The target is a DUF1330 domain-containing protein with the sequence: MSVYIVIESSVKDAQKYGQYISQVPGIVAKYGGRYLVRGGKVTSLLGCRWMPERMIVLEFPSEECVREWLYSPEYQAIAPLREEGAEIRAVLLEGYKEDG

The starting design is a 75-residue minibinder with the sequence: SEAEKEELFKAAAAFLEAGFSPEESLRLLMRDGLSLSEVKYIYKRFQEEAKKNPTPKKKEMVKLLKEQVKKMEAQ

Co-folded model of the target and the binder:
């Protein structure tokens, strides 16, 4: 069952974050992930006060693939760039399947 | 140094690939505190890349960088 990672980010250090975002897509792909949303326009709906600066949505085939990615040597090597480069909040979401 | 300036260019290019607009990319990098020589380097590099493989984002970035150089030279 596919799982999704929804990420809010706000850039703190452009050079550090630039180094991170230049490397992370290749690592995501290696562990089976793909970008569904990568920093596209954010539009508030229903008069909502929630207005994040930047959103990313990743799709992975399973939670195990996400764990393999997050704890991979490749990702751990660049994680400090993420920490220094941006304020990040992220959740993992179970995908929905409709039986038909 | 030339290596450090090349890393700044790579960061700018990575922002464009990651869904940032050219305007936002330049704003964020300038907020880090770039010198005139660093901005000129990035401008030259984006001109080169826009000639090799033109895209609307690269063309807009070249335009914005040209304007930024002029602004900084006037100070």
């Amino acid at each position: 069952m596919s799982v999704y990672i929804v990420i809010e980010s706000s850039v703190k250090d452009a050079q550090k974050y630039g180094q991170y975002i230049s490397q992370v897509p290749g690592i995501v792909a290696k562990y089976g992930g793909r970008y569904l949303v990568r920093g596209g326009k954010v539009t508030s709906l229903l008069g909502c006060r929630w207005m994040p600066e930047r959103m990313i949505v990743l799709e992975f085939p399973s939670e195990e693939c996400v764990r393999e990615w997050l704890y991979s040597p490749e990702y751990q090597a660049i994680a400090p760039l993420r920490e220094e480069g941006a304020e990040i909040r992220a959740v993992l979401l179970e995908g929905y399947k409709e039986d038909g | 140094s030339e290596a450090e300036k090349e890393e700044l260019f790579k960061a700018a290019a990575a922002f464009l690939e990651a869904g940032f607009s050219p305007e936002e990319s330049l704003r964020l990098l300038m907020r880090d505190g770039l010198s005139l020589s660093e901005v000129k380097y990035i401008y030259k590099r984006f001109q080169e890349e826009a000639k090799k493989n033109p895209t609307p984002k690269k063309k807009e970035m070249v335009k914005l960088l040209k304007e930024q150089v002029k602004k900084m030279e006037a100070q």

The target site comprises a helical face (A14, Q15, Y17, G18, Q19, I21, S22), strand residues V11, R38 and R54, and adjoining loops. The binder meets it with helix 1, helix 2 and the loop between them. Residues below belong to the binder unless assigned to the target. All structures and outcomes are computed predictions, with no experimental check.

## Mutant 1

G19K+L28H+D32S alters the loop and helix 2. G19 grazes target R38 and G39, L28 rests on target V11, and D32 hydrogen bonds to the backbone of target A14 and Q15. The combination is predicted to impair binding. No reliable bound arrangement emerges, so contacts cannot show which replacement is responsible.

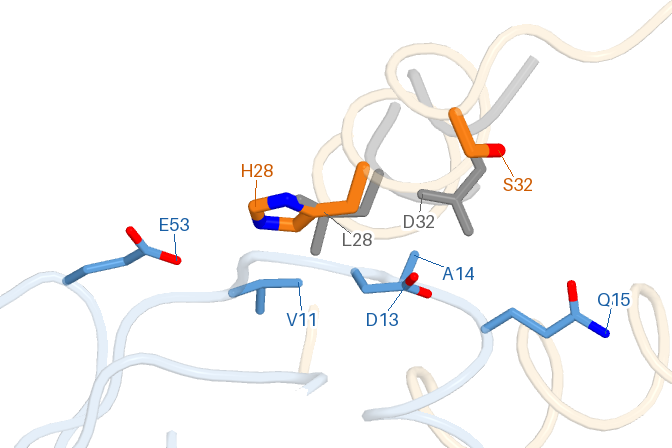
D32S and L28H near target V11, D13, A14 and Q15, with old side chains gray, new ones orange and target residues blue. The close-ups each come from a single predicted structure, whose polar contacts are dashed; a bond that most other predictions lack is treated as absent in the text.

## Mutant 2

In E17S+L28F+R31S, the original E17 makes a backbone hydrogen bond to target R38, while L28 touches target V11 and R31 bonds to its backbone. Predicted binding is reduced. The binder's placement is uncertain, but serine is probably too short to reach the backbone as arginine does.

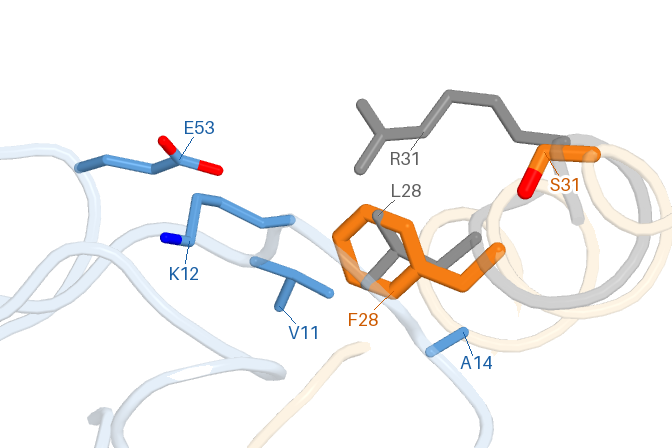
L28F and R31S beside target V11, K12, A14 and E53.

## Mutant 3

L8Y+F15M+A18N changes helix 1. L8 touches target Q15, F15 covers target A14, Y17, G18 and I21, and A18 meets target I21 and makes a backbone hydrogen bond to target R54. The set is predicted to be tolerated, and the starting design is retained.

Y8 still touches target Q15, M15 keeps only target I21, and N18 adds a hydrogen bond to target R38. E17 loses its bond to target R38, and L29 its packing against target A14. Gains and losses may cancel.

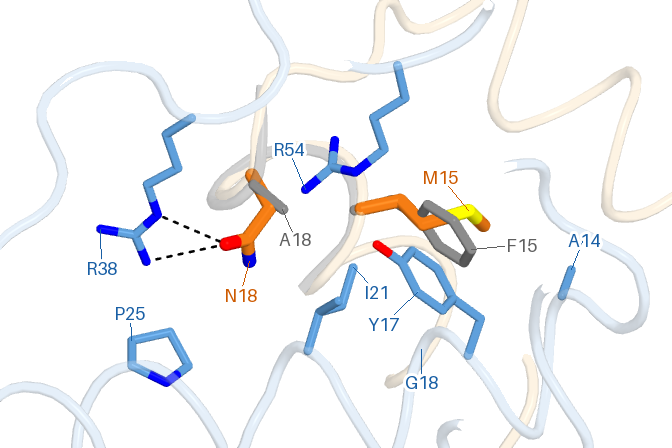
A18N and F15M with target Y17, I21, R38 and R54.

## Mutant 4

L29S replaces a helix 2 leucine that lies against target A14. This mutant is a poorer predicted binder than the starting design, and it cannot be placed with confidence. Mutant 3 loses the same contact without a net penalty, so a large nonpolar side chain here may also support the binder's own fold.

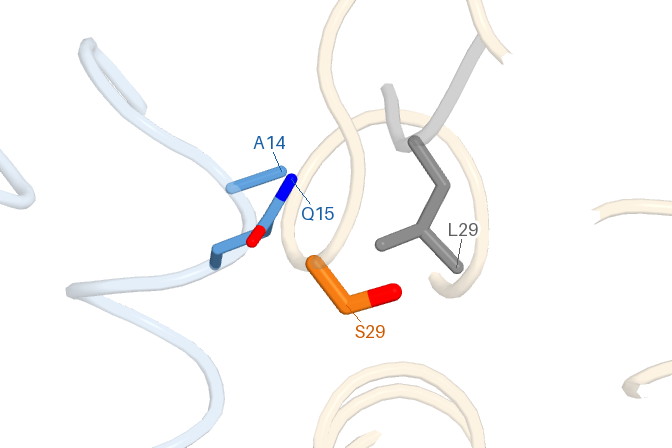
L29S laid onto the starting design's pose, beside target A14 and Q15.

## Mutant 5

L8R+A18Q+R31W affects the contacts of L8 with target Q15, A18 with target I21 and R54, and R31 with the backbone of target V11. It comes out behind in the prediction. With no dependable model of the complex, the three effects cannot be separated.

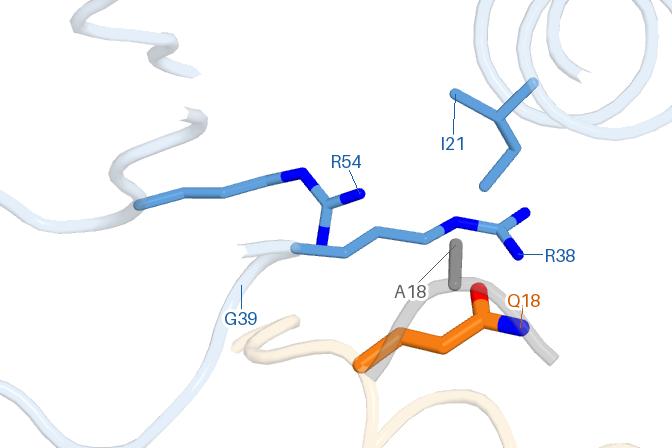
A18Q near target I21, R38, G39 and R54.

## Mutant 6

A18D puts a carboxylate where alanine contacts target I21 and R54. Predicted binding is essentially unchanged, and the replacement is not kept. D18 retains those contacts, packs against target R38 and forms salt bridges with both target arginines, while E17 loses its backbone bond to target R38. That loss and the cost of removing water from charged groups may offset the new pairing.

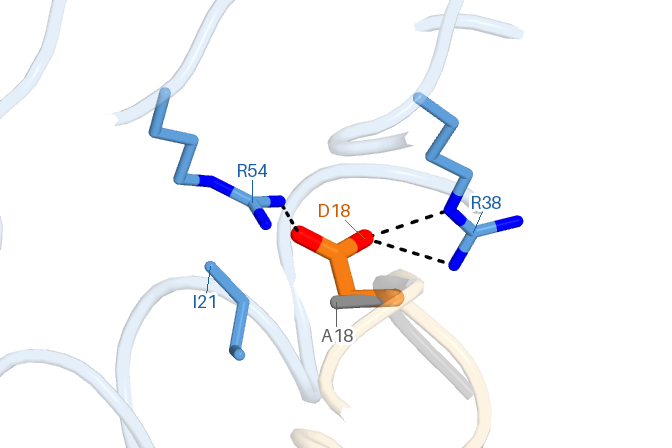
A18D with target I21, R38 and R54.

## Mutant 7

F15H+L28V+R31M replaces the phenylalanine on the target helix, together with L28 and R31, which both contact target V11. The set is predicted to be damaging and yields no well-defined complex. A more polar ring, a shorter nonpolar side chain and a lost hydrogen bond donor could each contribute.

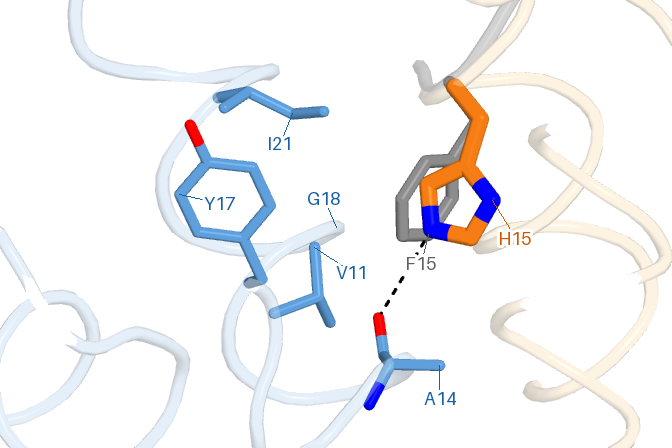
F15H among target V11, A14, Y17, G18 and I21.

## Mutant 8

A18Y introduces an aromatic ring in place of the alanine next to target I21 and R54. Predicted binding is reduced relative to the starting design, and the binding mode is unresolved. Because asparagine and aspartate are accommodated, tyrosine is probably too bulky for this space.

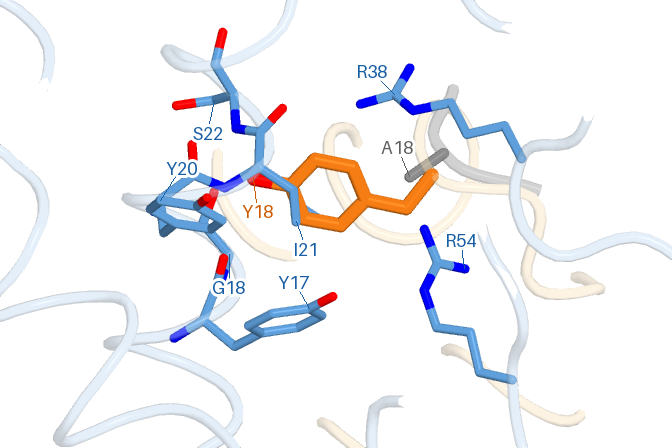
A18Y superimposed on the starting design's pose, near target Y17, I21, R38 and R54.

## Mutant 9

A11I enlarges a helix 1 residue that sits against target G18. It is predicted to improve binding, and this mutant becomes the best design so far. I11 spans target Q15, G18 and Q19, although binder A14 loses contact with target I21. Glycine has no side chain, so target G18 likely leaves a shallow hollow that isoleucine fills better than alanine.

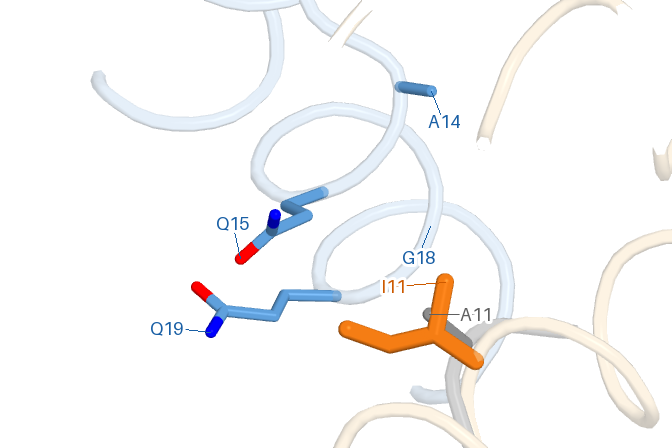
A11I facing target A14, Q15, G18 and Q19.

## Mutant 10

E7K+A18Q+L34S is built on the A11I design. There, E7 and L34 only brush target Q19 and Q15, respectively, while A18 touches target R38 and keeps its backbone bond to target R54. The mutant comes out far behind in the prediction, with no trustworthy placement. It shares A18Q with mutant 5, suggesting that glutamine may be too long, although neither mutant isolates it.

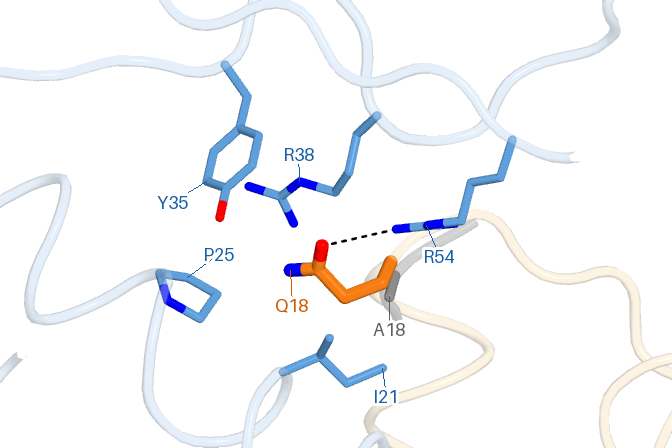
A18Q with target I21, P25, Y35, R38 and R54.

## Mutant 11

F15I exchanges the ring lying across target A14, Y17, G18 and I21 for a branched aliphatic side chain. The result is a poorer predicted binder than the A11I design. I15 reaches only target A14 and G18. The methionine of mutant 3 still reaches target I21, so length and shape appear to matter beyond hydrophobicity.

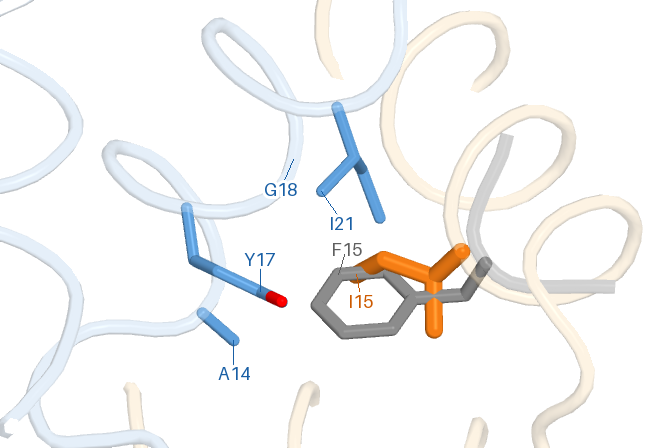
F15I against target A14, Y17, G18 and I21.

## Mutant 12

A18D+G19N+L29M changes A18, which contacts target R38 and R54, and two residues with marginal contacts: G19 near target R38 and G39, and L29 near target A14. The combination is predicted to be advantageous, and all three replacements join A11I in the best design so far.

D18 touches target I21 and forms salt bridges with target R38 and R54, while N19 hydrogen bonds to the backbone of target R38. M29 only skims target A14. A18D alone is neutral in the starting design, so the gain may reflect D18 and N19 holding target R38 together, but no replacement can be credited individually.

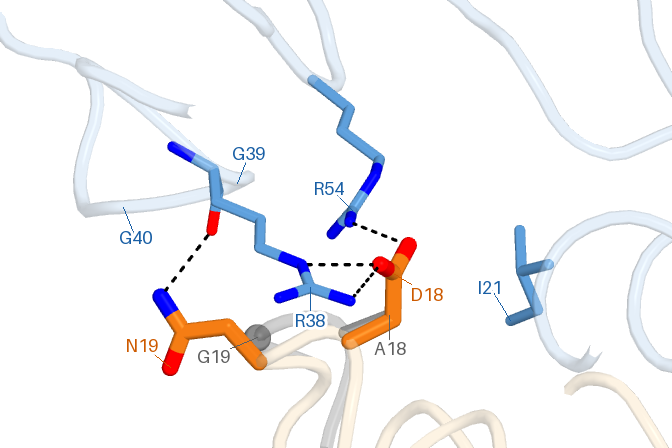
A18D and G19N beside target I21, R38, G39, G40 and R54.

## Mutant 13

I11T+F15A+F20D replaces I11 and F15, which flank target G18, and loop residue F20, which nestles against target V11, Y17 and R54. Predicted binding is greatly reduced, and no credible complex is obtained. Together the replacements strip away much of the binder's nonpolar contact surface, which is the likely cause.

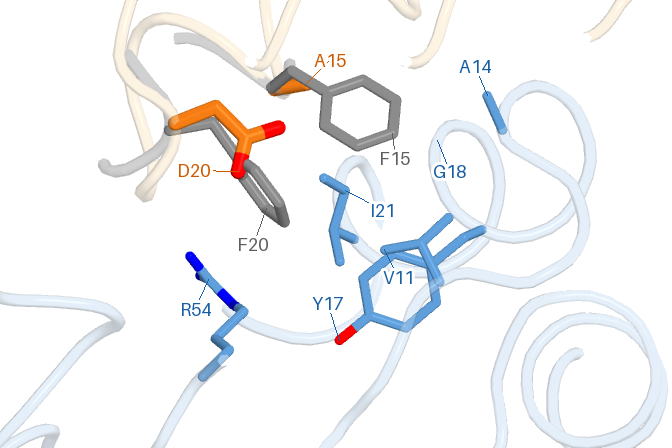
F15A and F20D laid onto the earlier design's pose, with target V11, Y17, G18, I21 and R54.

## Mutant 14

A12M+S25A+N53H alters helix 1, helix 2 and a later loop, at positions without consistent target contact. The mutant comes out ahead in the prediction and becomes the best design so far. None of the new side chains engages the target steadily, although M29 now packs against target A14. Better internal packing or helix stability is possible, but the contacts do not establish a cause.

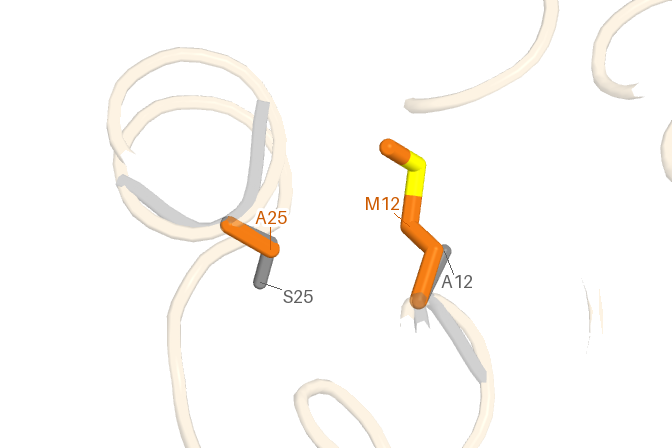
A12M and S25A, with no target residue near enough to be drawn.

## Mutant 15

F15S+N19Y+F20Y changes both phenylalanines that contact target Y17, along with the asparagine bonded to the backbone of target R38. It is predicted to be severely damaging, and the binder's position is left undetermined. Losing the F15 ring is a plausible cause, though either tyrosine could also crowd the loop.

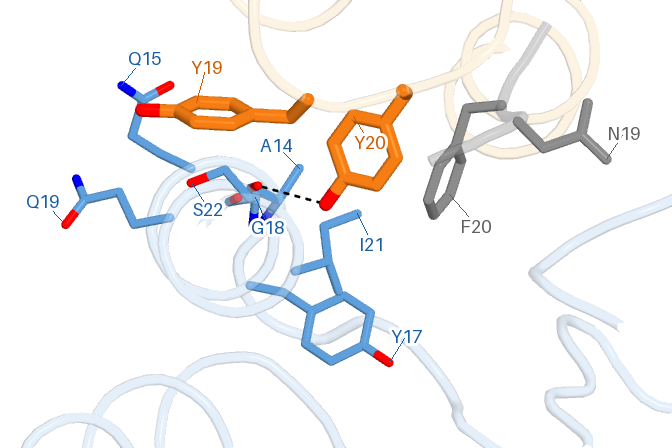
F20Y and N19Y with target A14, Q15, Y17, G18, Q19, I21 and S22.

## Mutant 16

D18E+N19D+D32E lengthens two acidic side chains and adds a third. D18 pairs with target R38 and R54, N19 bonds to the backbone of target R38, and D32 bonds to that of target A14 and Q15. This is a much poorer predicted binder than the best design so far.

E18 keeps the salt bridge to target R38 but loses the one to target R54. D19 loses the hydrogen bond, and E32 keeps only its bond to target A14, still lying near the like-charged target D13. These polar contacts seem to depend on exact length and, at position 19, on an amide donor, although their separate contributions are unknown.

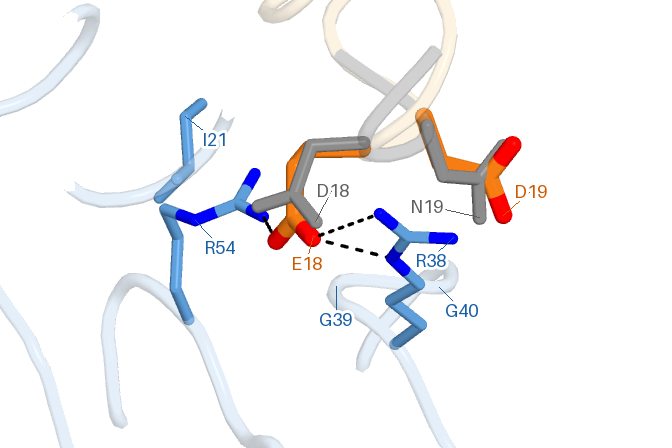
D18E and N19D near target I21, R38, G39, G40 and R54.

## Mutant 17

I11T+M29L+D32A replaces three residues that meet target Q15. I11 also covers target G18 and Q19, while M29 and D32 also contact target A14. The set is predicted to impair binding. T11 and L29 make only glancing contacts, and A32 has no steady partner. F15 gains contact with target V11 and E24 no longer lies near the like-charged target E53, but this apparently fails to repay the lost packing and hydrogen bonds.

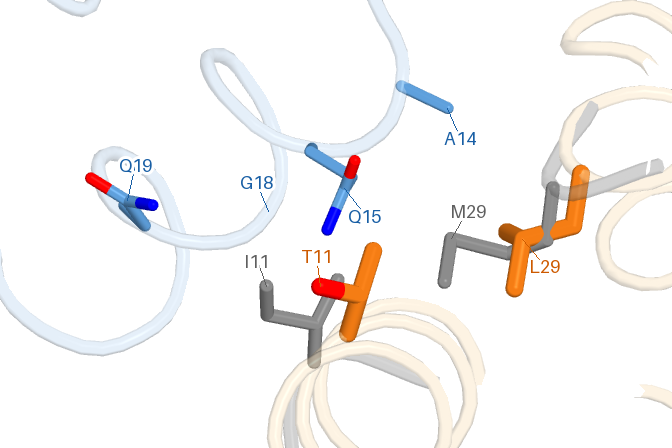
I11T and M29L facing target A14, Q15, G18 and Q19.

## Final design and target preferences

The best design overall is mutant 14, which carries A11I+A12M+A18D+G19N+S25A+L29M+N53H. It is a far better predicted binder than the starting design, and its interface is modelled with confidence.

Its sequence is: SEAEKEELFKIMAAFLEDNFSPEEALRLMMRDGLSLSEVKYIYKRFQEEAKKHPTPKKKEMVKLLKEQVKKMEAQ

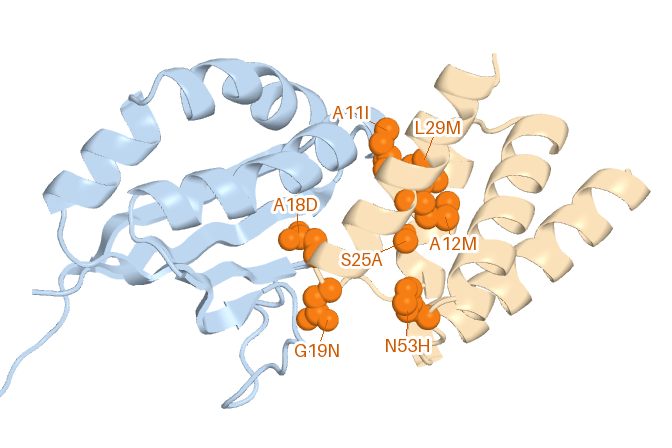
The final complex, with the target pale blue, the binder pale orange and side chains that differ from the start as orange spheres.

The predictions favor a nonpolar center: isoleucine at binder position 11 over target G18, phenylalanine at 15 reaching target Y17 and I21, and a large hydrophobic residue at 29 near target A14. Single replacements support each of these. F20, L28 and R31 surround target V11 and appear worth keeping, though they are changed only in combinations.

Around this center, the predictions favor short polar side chains, again on evidence from combinations: aspartate at 18 for target R38 and R54, asparagine at 19 for the backbone of target R38, and aspartate at 32 for the backbone of target A14 and Q15. Away from the interface, M12, A25 and H53 are favored as a group. The predictions argue against a bulky ring at 18, a short or branched side chain at 15, serine at 29, and the joint change to glutamate at 18 and 32 with aspartate at 19.